Side-chain changes in a minibinder against a Rhodococcus HTH-type regulator

A single tryptophan sits among the leucines, valines and phenylalanines that line the binding site on this target, a putative HTH-type transcriptional regulator from Rhodococcus. The starting design was a 73-residue minibinder with three helices. All structures here were computed, and every effect on binding was judged from those models rather than measured.

Target sequence: MSQKTPSPAGRPDDGRKRRWAQHNADRRAQVIDAALAVLDRNDDPGGPVTAQQIADEAGIHRTGIYRYFEDKTDLDVAIQREICDRLQADLSRAVVLEGQARTAVHRVVDTYVRWAVAHPSWTRFAERAVPGATENPMADVIGRIAELIEFAVDGFLALVGAELDPDDQRLTGPWVAGLISGCMASVRAWEGQGPNSVALDQVVAFLSDTVWIQILGLASSRGITMPETPLEALFTDPESTTSR

Starting binder sequence: MEERLLEILGYADEKPRKQLKILIRKARRIKSNDDLSEEEIKKRKGYMFFGFIFIFILIYFEYNRRERERERE

Predicted structure:
């Protein structure tokens, strides 16, 4: 929980509010964990996940779920958010400074494909549009990553004196969002092929190669050429300049 | 722009922060080095471009990991 500012003397109530909020958060988490377990056991990844199934898994009455969620929409968005959080945790382990930039793309694609195969119902549920929702957790994650990359691109170009015009700068974010979304859609379509689907390693190789080609295409259009040098060498000063 | 980059450094762990500072220094040397050929400048820009993007993605995921761990405490 976030750090609480100490109250002025004579105000004893902040600790009680935090404990009540923590109890409610714990109960919401129990329901969400139950929902993820139901999704993982579902033999039909595209099938509905009902409040009754979740209640049975959590060991509570169905109406008890709605003590912690406004409605089914609120529950579904909360489930999507937890799935996104777990995916990001897995992806964080794939983002390491090892090898060439191309290899980093491969590791990220590999991690996502394997995660989607391990949790096909989570993947489908996280990509679902929830009717009536004002939030879309997966779109929010993709949007934040796209905005960060656009900022980094703009910052780099400014550092090297190669700023783009404002319209081109603002296209980077939408382009990145489309690249990520398209890759995820390809994985979904591949999984939908069922027992005739291409082997996992072949899909990973194909998607990572085509993602890399698209990245190089955008970079080339902006006058950028990528050498195949391992990324970690970039972050080391020449050994003679980093003397100990 | 450099000031905004330094602000993001405040969110980064020590290692990614040092890495970003190295990239900024290398980028400045490209801008100010008259001895480099146009082809060499292009290659170095490309190499550093992807390194720059990568370090920002690292910082993003480190921040999210720390925020998730903080929420569980």
């Amino acid at each position: 929980m976030s750090q609480k500012t100490p109250s002025p003397a004579g105000r004893p109530d902040d600790g009680r509010k935090r404990r009540w909020a923590q109890h409610n958060a714990d109960r919401r988490a129990q329901v969400i964990d139950a929902a993820l377990a139901v999704l993982d056991r579902n033999d039909d990844p595209g099938g509905p996940v009902t409040a009754q199934q979740i209640a049975d898994e959590a060991g509570i009455h169905r109406t008890g779920i709605y003590r912690y969620f406004e409605d089914k929409t609120d529950l579904d968005v909360a489930i999507q958010r937890e799935i996104c959080d777990r995916l990001q945790a897995d992806l964080s382990r794939a983002v390491v400074l090892e090898g060439q930039a191309r290899t980093a793309v491969h590791r990220v694609v590999d991690t996502y494909v394997r995660w989607a195969v391990a949790h096909p119902s989570w993947t489908r549920f996280a990509e679902r549009a929830v009717p009536g929702a004002t939030e879309n957790p997966m779109a929010d994650v993709i949007g934040r990553i796209a905005e960060l990359i656009e900022f980094a691109v703009d910052g780099f170009l400014a550092l090297v004196g190669a700023e783009l015009d404002p319209d081109d700068q603002r296209l980077t974010g939408p382009w990145v969002a489309g690249l990520i979304s398209g890759c995820m859609a390809s994985v979904r379509a591949w999984e939908g092929q069922g027992p005739n689907s291409v082997a996992l390693d072949q899909v990973v190789a194909f998607l990572s190669d085509t993602v890399w080609i698209q990245i190089l295409g955008l970079a080339s259009s902006r006058g950028i050429t990528m050498p195949e040098t391992p990324l970690e060498a970039l972050f080391t000063d020449p050994e003679s300049t980093t003397s100990r | 722009m450099e000031e905004r980059l330094l602000e993001i450094l405040g969110y980064a762990d020590e290692k990614p922060r040092k890495q970003l500072k190295i990239l900024i220094r290398k980028a400045r040397r490209i801008k100010s080095n008259d001895d480099l050929s146009e082809e060499e400048i292009k290659k170095r820009k490309g190499y550093m471009f992807f390194g720059f993007i990568f370090i920002f993605i690292l910082i993003y995921f480190e921040y999210n990991r720390r925020e998730r761990e903080r929420e569980r405490e």

The binder's third helix laid a run of hydrophobic side chains along the site, with Phe50 against the target's Trp212. Its first two helices met the target around Phe151, Leu159 and Phe235. Each step made one change to the binder and was compared with the reference, meaning the best design up to that point.

The first step, I53M, changed a third-helix isoleucine that lay against the target's Ile149, Ala152 and Val153. The variant was a poorer predicted binder and was dropped. Methionine still reached Ile149 and Val153 but lost Ala152, and some first-helix contacts rearranged. A compact, branched side chain probably fitted this patch more closely than a long, flexible one.

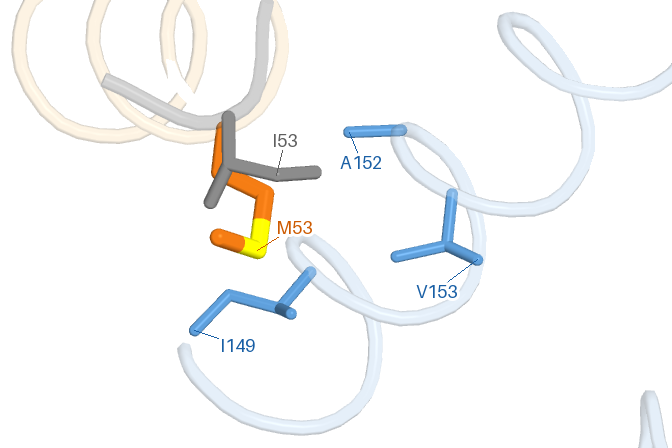
I53M with the target's Ile149, Ala152 and Val153, showing the old side chain in gray, the new one in orange and target residues in blue. Each close-up shows one of several predicted models, with close polar atoms joined by dashes; the text follows the consensus of the predictions, so the two can differ.

E73D shortened the binder's C-terminal glutamate, which had no steady contact with the target. This gave a comparable predicted binder, and the reference stayed. Aspartate kept the negative charge and only grazed the target's Gln22, so it presumably had little to add.

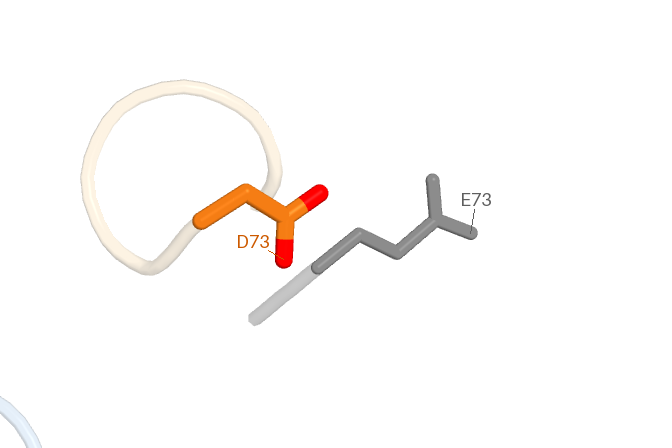
E73D, with no target residue near enough to be drawn.

K26R replaced a second-helix lysine that hydrogen-bonded to the target backbone at Leu234 and Thr236. The result was neither a better nor a poorer predicted binder, and it was not kept. Arginine held the bond to Leu234 and also leaned on that residue, but lost the bond to Thr236. The gain and loss may have balanced.

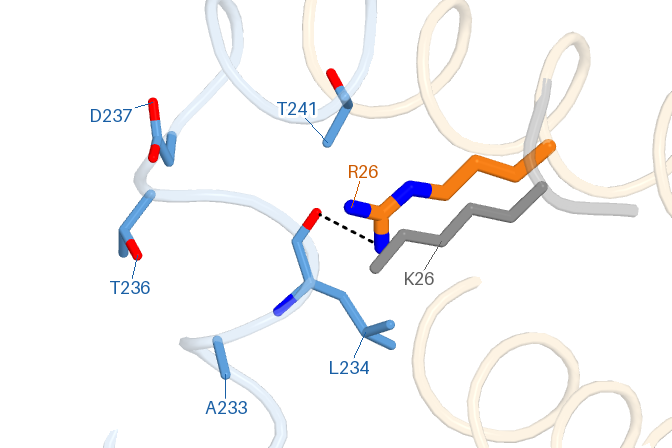
K26R beside the target's Ala233, Leu234, Thr236, Asp237 and Thr241.

I55R altered a third-helix isoleucine that rested on the target's Phe235. It produced a far poorer predicted binder and was discarded. The modelling could not place the complex reliably, so no new contacts could be read. A likely cause was the cost of putting a long, charged side chain into hydrophobic surroundings, where it would give up water without finding a partner.

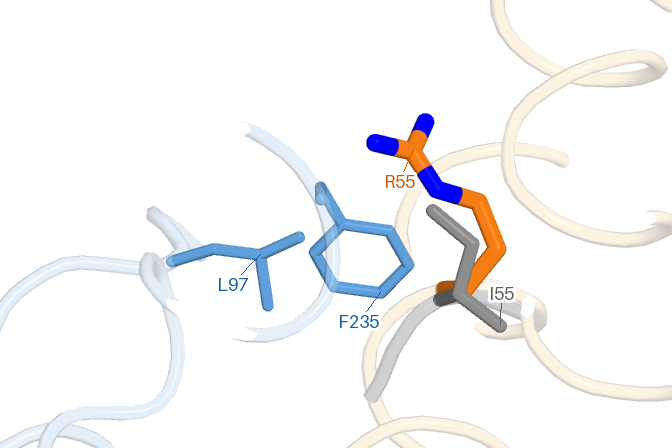
I55R with the target's Leu97 and Phe235.

In the third helix, K43I exchanged a lysine that only brushed the target's Thr225 and Pro227. The design was much the same as a predicted binder, so lysine stayed. Isoleucine just reached Thr225, apparently too lightly for its hydrophobic surface to be useful.

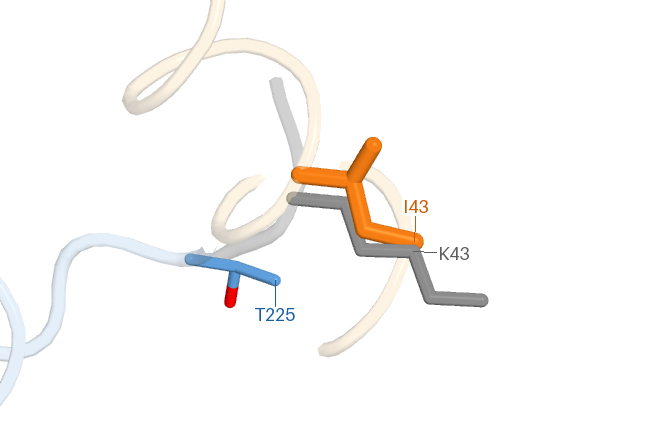
K43I next to the target's Thr225.

E73Q returned to the terminal glutamate, which lacked a steady partner on the target. The variant was about as good a predicted binder as the reference, which was retained. Glutamine made only a glancing contact with the target's Gln22, suggesting that the charge here mattered little.

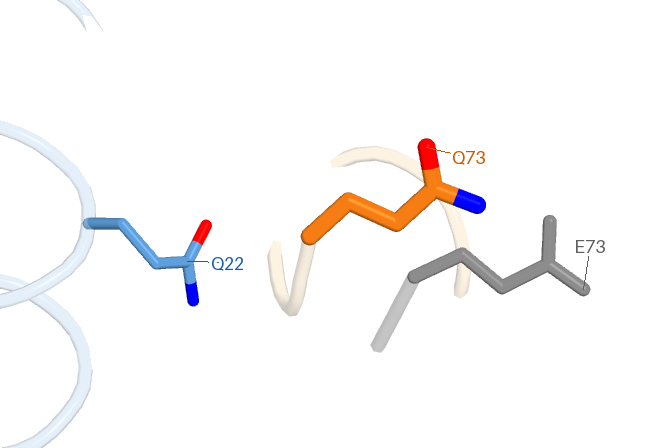
E73Q near the target's Gln22.

E73W put a large aromatic ring in place of that same unpartnered glutamate. Again the design was a similar predicted binder and was not adopted. Tryptophan skimmed the target's Ala21 and Gln22. With acid, amide and aromatic side chains all faring alike, the terminus seemed to lie outside the working interface.

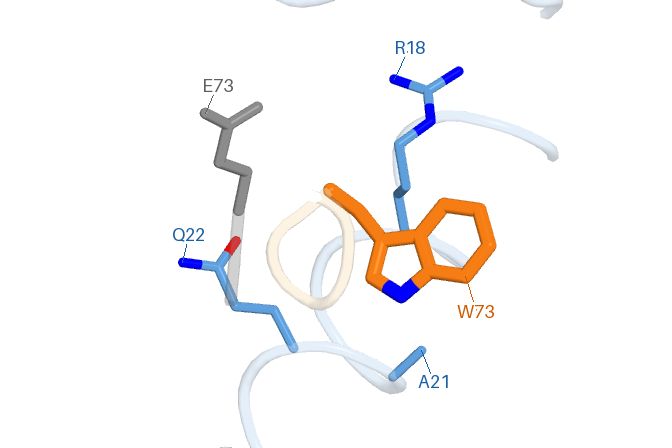
E73W with the target's Arg18, Ala21 and Gln22, the old binder being overlaid on the new pose.

I57V trimmed a third-helix isoleucine that touched the target's Val95 and Ile149. The outcome was an equivalent predicted binder, and the reference stood. Valine reached the same residues, so the extra carbon of isoleucine was probably dispensable.

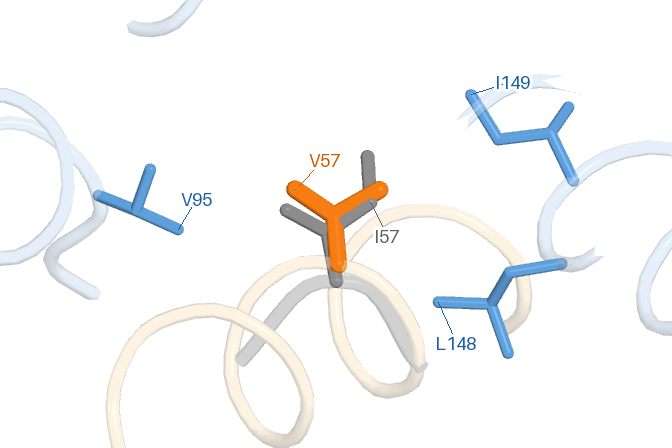
I57V among the target's Val95, Leu148 and Ile149.

M1R changed the binder's N-terminal methionine, which lay on the target's Phe151, Asp154, Gly155 and Ala158. As a predicted binder the variant was level with the reference, and methionine was kept. Arginine instead touched the target's Glu147 and formed a salt bridge with Glu150, while the binder's Arg4 and Ile8 came off Phe151. The new charge pair may simply have offset the lost packing.

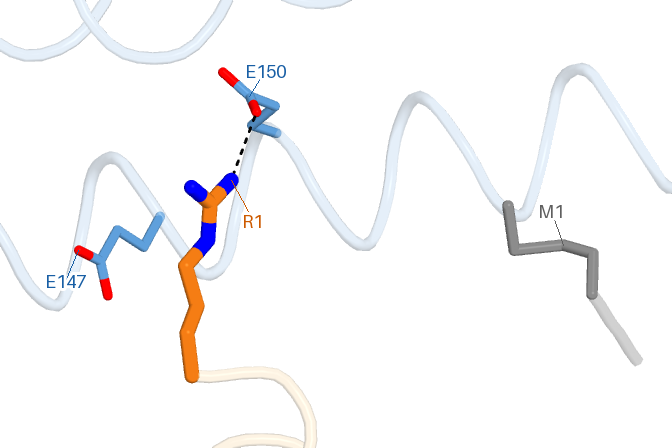
M1R with the target's Glu147 and Glu150, the old binder being overlaid on the new pose.

F56Y added a hydroxyl to a third-helix ring that sat against the target's Leu148, Phe151 and Ala152. This made for no better or poorer a predicted binder, and it was not carried forward. Tyrosine kept the same partners, although a few first-helix contacts dropped away. The ring seemed to do the work, with the hydroxyl merely tolerated.

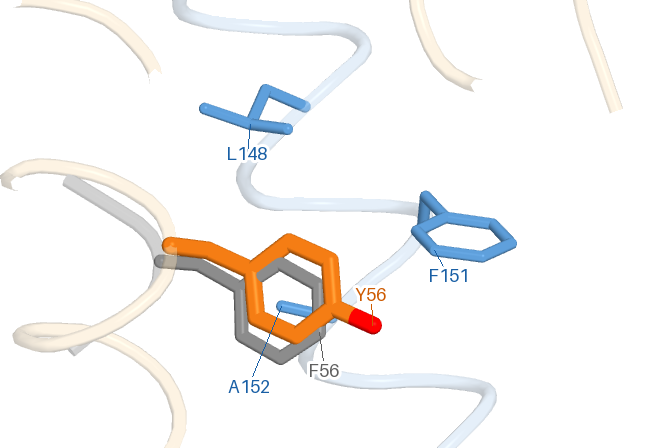
F56Y against the target's Leu148, Phe151 and Ala152.

I8V shortened a first-helix isoleucine in contact with the target's Phe151. The variant was a better predicted binder and became the reference. Valine still touched Phe151. Elsewhere, the binder's Glu2 gained a contact with the target's Leu159 and its Leu5 with Gly155, while its Phe56 lost Leu148. The smaller side chain may have let the first helix settle more favorably, though the contacts at position 8 did not themselves explain the gain.

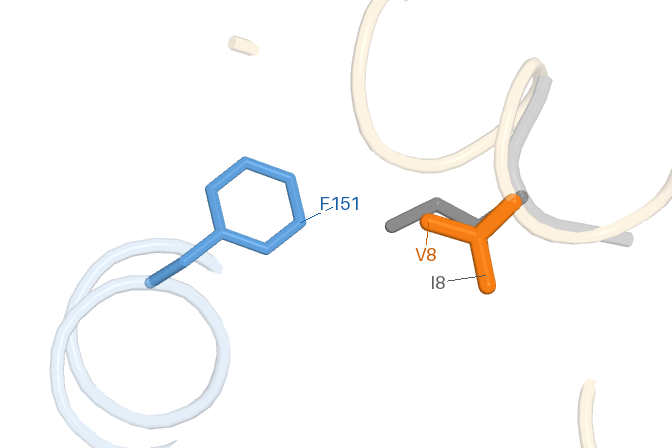
I8V beside the target's Phe151.

K45F replaced a third-helix lysine that leaned on the target's Val160. A poorer predicted binder resulted, and the I8V design remained the reference. The ring reached both Phe156 and Val160, but the binder's Glu2, Leu5 and Phe52 all lost the target's Leu159. Despite some new contacts elsewhere, the bulky ring may have disturbed more useful packing than it supplied.

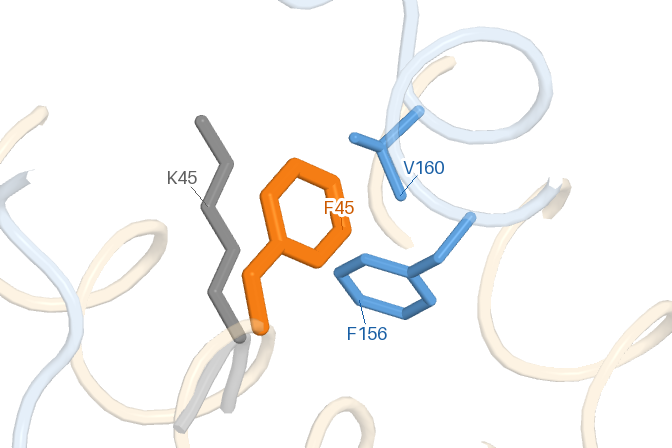
K45F with the target's Phe156 and Val160.

E71D shortened a glutamate near the end of the third helix that had no stable target contact. It left the design a comparable predicted binder and was set aside. Aspartate found no steady partner either, as might be expected for a like-for-like swap away from the interface.

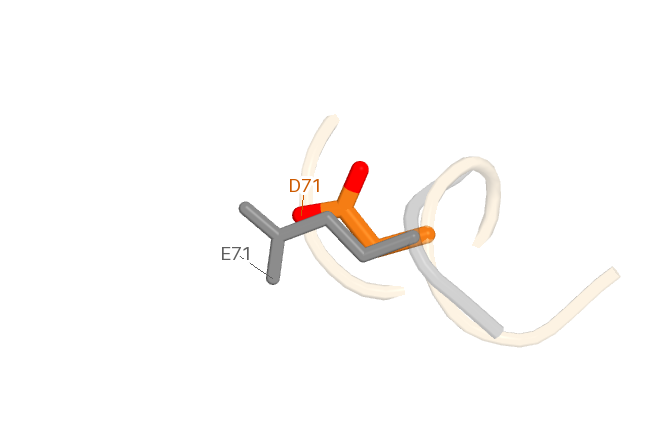
E71D, with no target residue within drawing range.

F49L changed a third-helix phenylalanine that lay against the target's Val153, Phe156 and Ile224. This yielded a better predicted binder, so F49L joined I8V in the reference. Leucine kept Val153 and Phe156 and gave up Ile224. The binder's Lys45 now reached the target's Phe156, its Met1 reached Ala158 and its Lys26 reached Pro238, although Ile53 and Ile55 each lost a partner. A smaller hydrophobic side chain plausibly relieved crowding around Phe156.

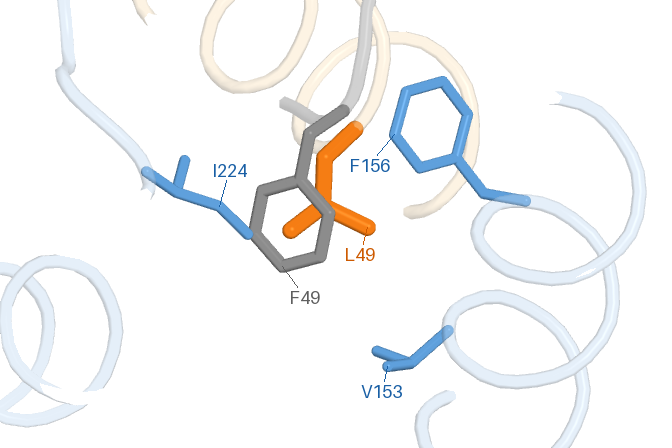
F49L among the target's Val153, Phe156 and Ile224.

M48L exchanged the neighboring methionine, which also rested on the target's Phe156. The variant was roughly equal to the reference as a predicted binder and was not kept. Leucine held Phe156 and added Leu234, while the binder's Ile22 lost the target's Phe235. Either hydrophobic side chain appeared to serve.

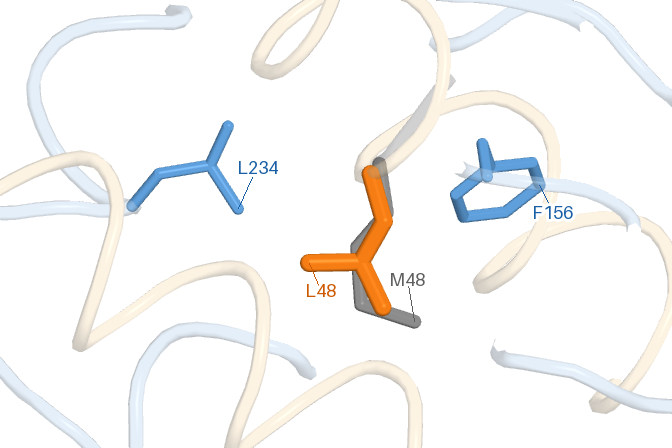
M48L with the target's Phe156 and Leu234.

Y60T changed a third-helix tyrosine that hydrogen-bonded to the target's Gln88 and lay along Arg144, Ile145 and Leu148. The design came out a poorer predicted binder, and tyrosine stayed. Threonine touched only Leu148. It carried a hydroxyl too, but was probably too short to reach Gln88 or cover the surface that the ring had covered. Packing and hydrogen bonding were lost together, so their shares could not be separated.

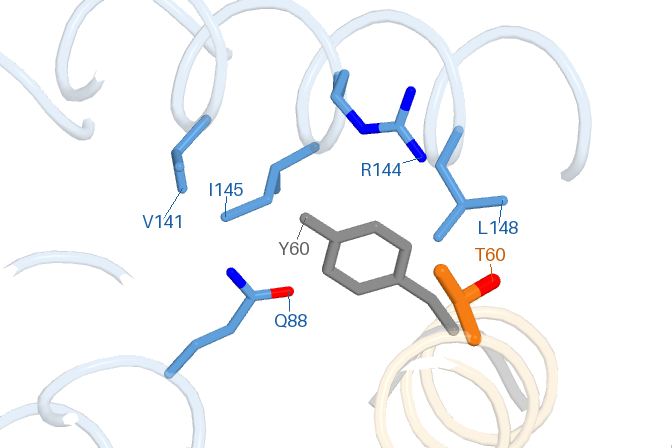
Y60T with the target's Gln88, Val141, Arg144, Ile145 and Leu148.

Y47H replaced a third-helix tyrosine that nestled against the target loop at Pro227, Thr229 and Pro230 and against Leu231 and Leu234, with hydrogen bonds to the backbone of Pro230 and Leu234. The variant was a better predicted binder and took over as the reference. Histidine kept most of the packing, added Ala233 and bonded to the backbone of Thr229 and Pro230. The binder's Ile55 regained the target's Leu97, while its Lys26 lost Pro238 and its Arg29 lost a salt bridge to Glu239. The smaller ring, with nitrogens able to hydrogen-bond, may have matched this stretch of backbone more closely.

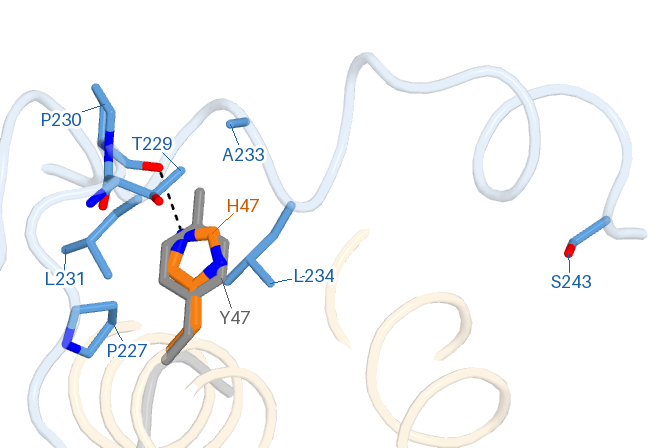
Y47H with the target's Pro227, Thr229, Pro230, Leu231, Ala233, Leu234 and Ser243.

The best design overall was I8V+F49L+Y47H, a far better predicted binder than the start, with a confidently modelled interface.

Final binder sequence: MEERLLEVLGYADEKPRKQLKILIRKARRIKSNDDLSEEEIKKRKGHMLFGFIFIFILIYFEYNRRERERERE

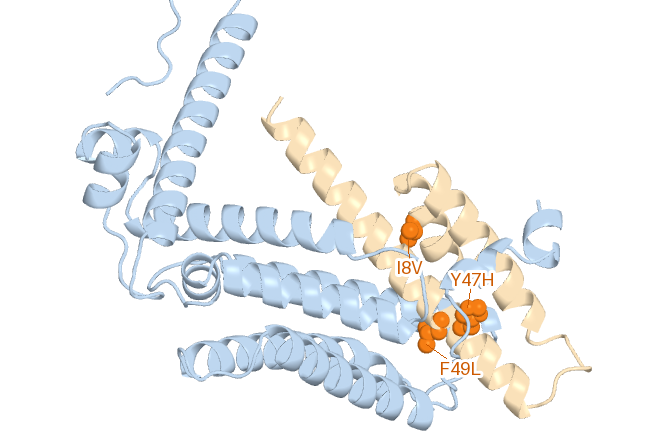
The whole final complex, with the target in pale blue, the binder in pale orange and the side chains that differ from the start as orange spheres.

For this target, the predictions favored a hydrophobic third helix whose side chains were closely sized to the site. Leucine suited binder position 49 against the target's Val153 and Phe156, and isoleucine suited position 53 against Ile149 and position 55 against Leu97 and Phe235. Positions 48, 56 and 57 accepted close substitutes. The binder's Phe50, Phe52, Phe54 and Phe61 also packed into the site, Phe50 on the target's Trp212, but they were never varied.

On either side of that core, the models favored rings that could both pack and hydrogen-bond: histidine at binder position 47 for the target backbone at Thr229 and Pro230, and tyrosine at 60 for Gln88 and Arg144. A small valine was preferred at position 8, near the target's Phe151. The changes to avoid, by these predictions, were above all a charged arginine at 55, and also a flexible methionine at 53, a bulky phenylalanine at 45 and a short threonine at 60. The changes tried at positions 1, 26, 43, 71 and 73 offered no clear predicted gain.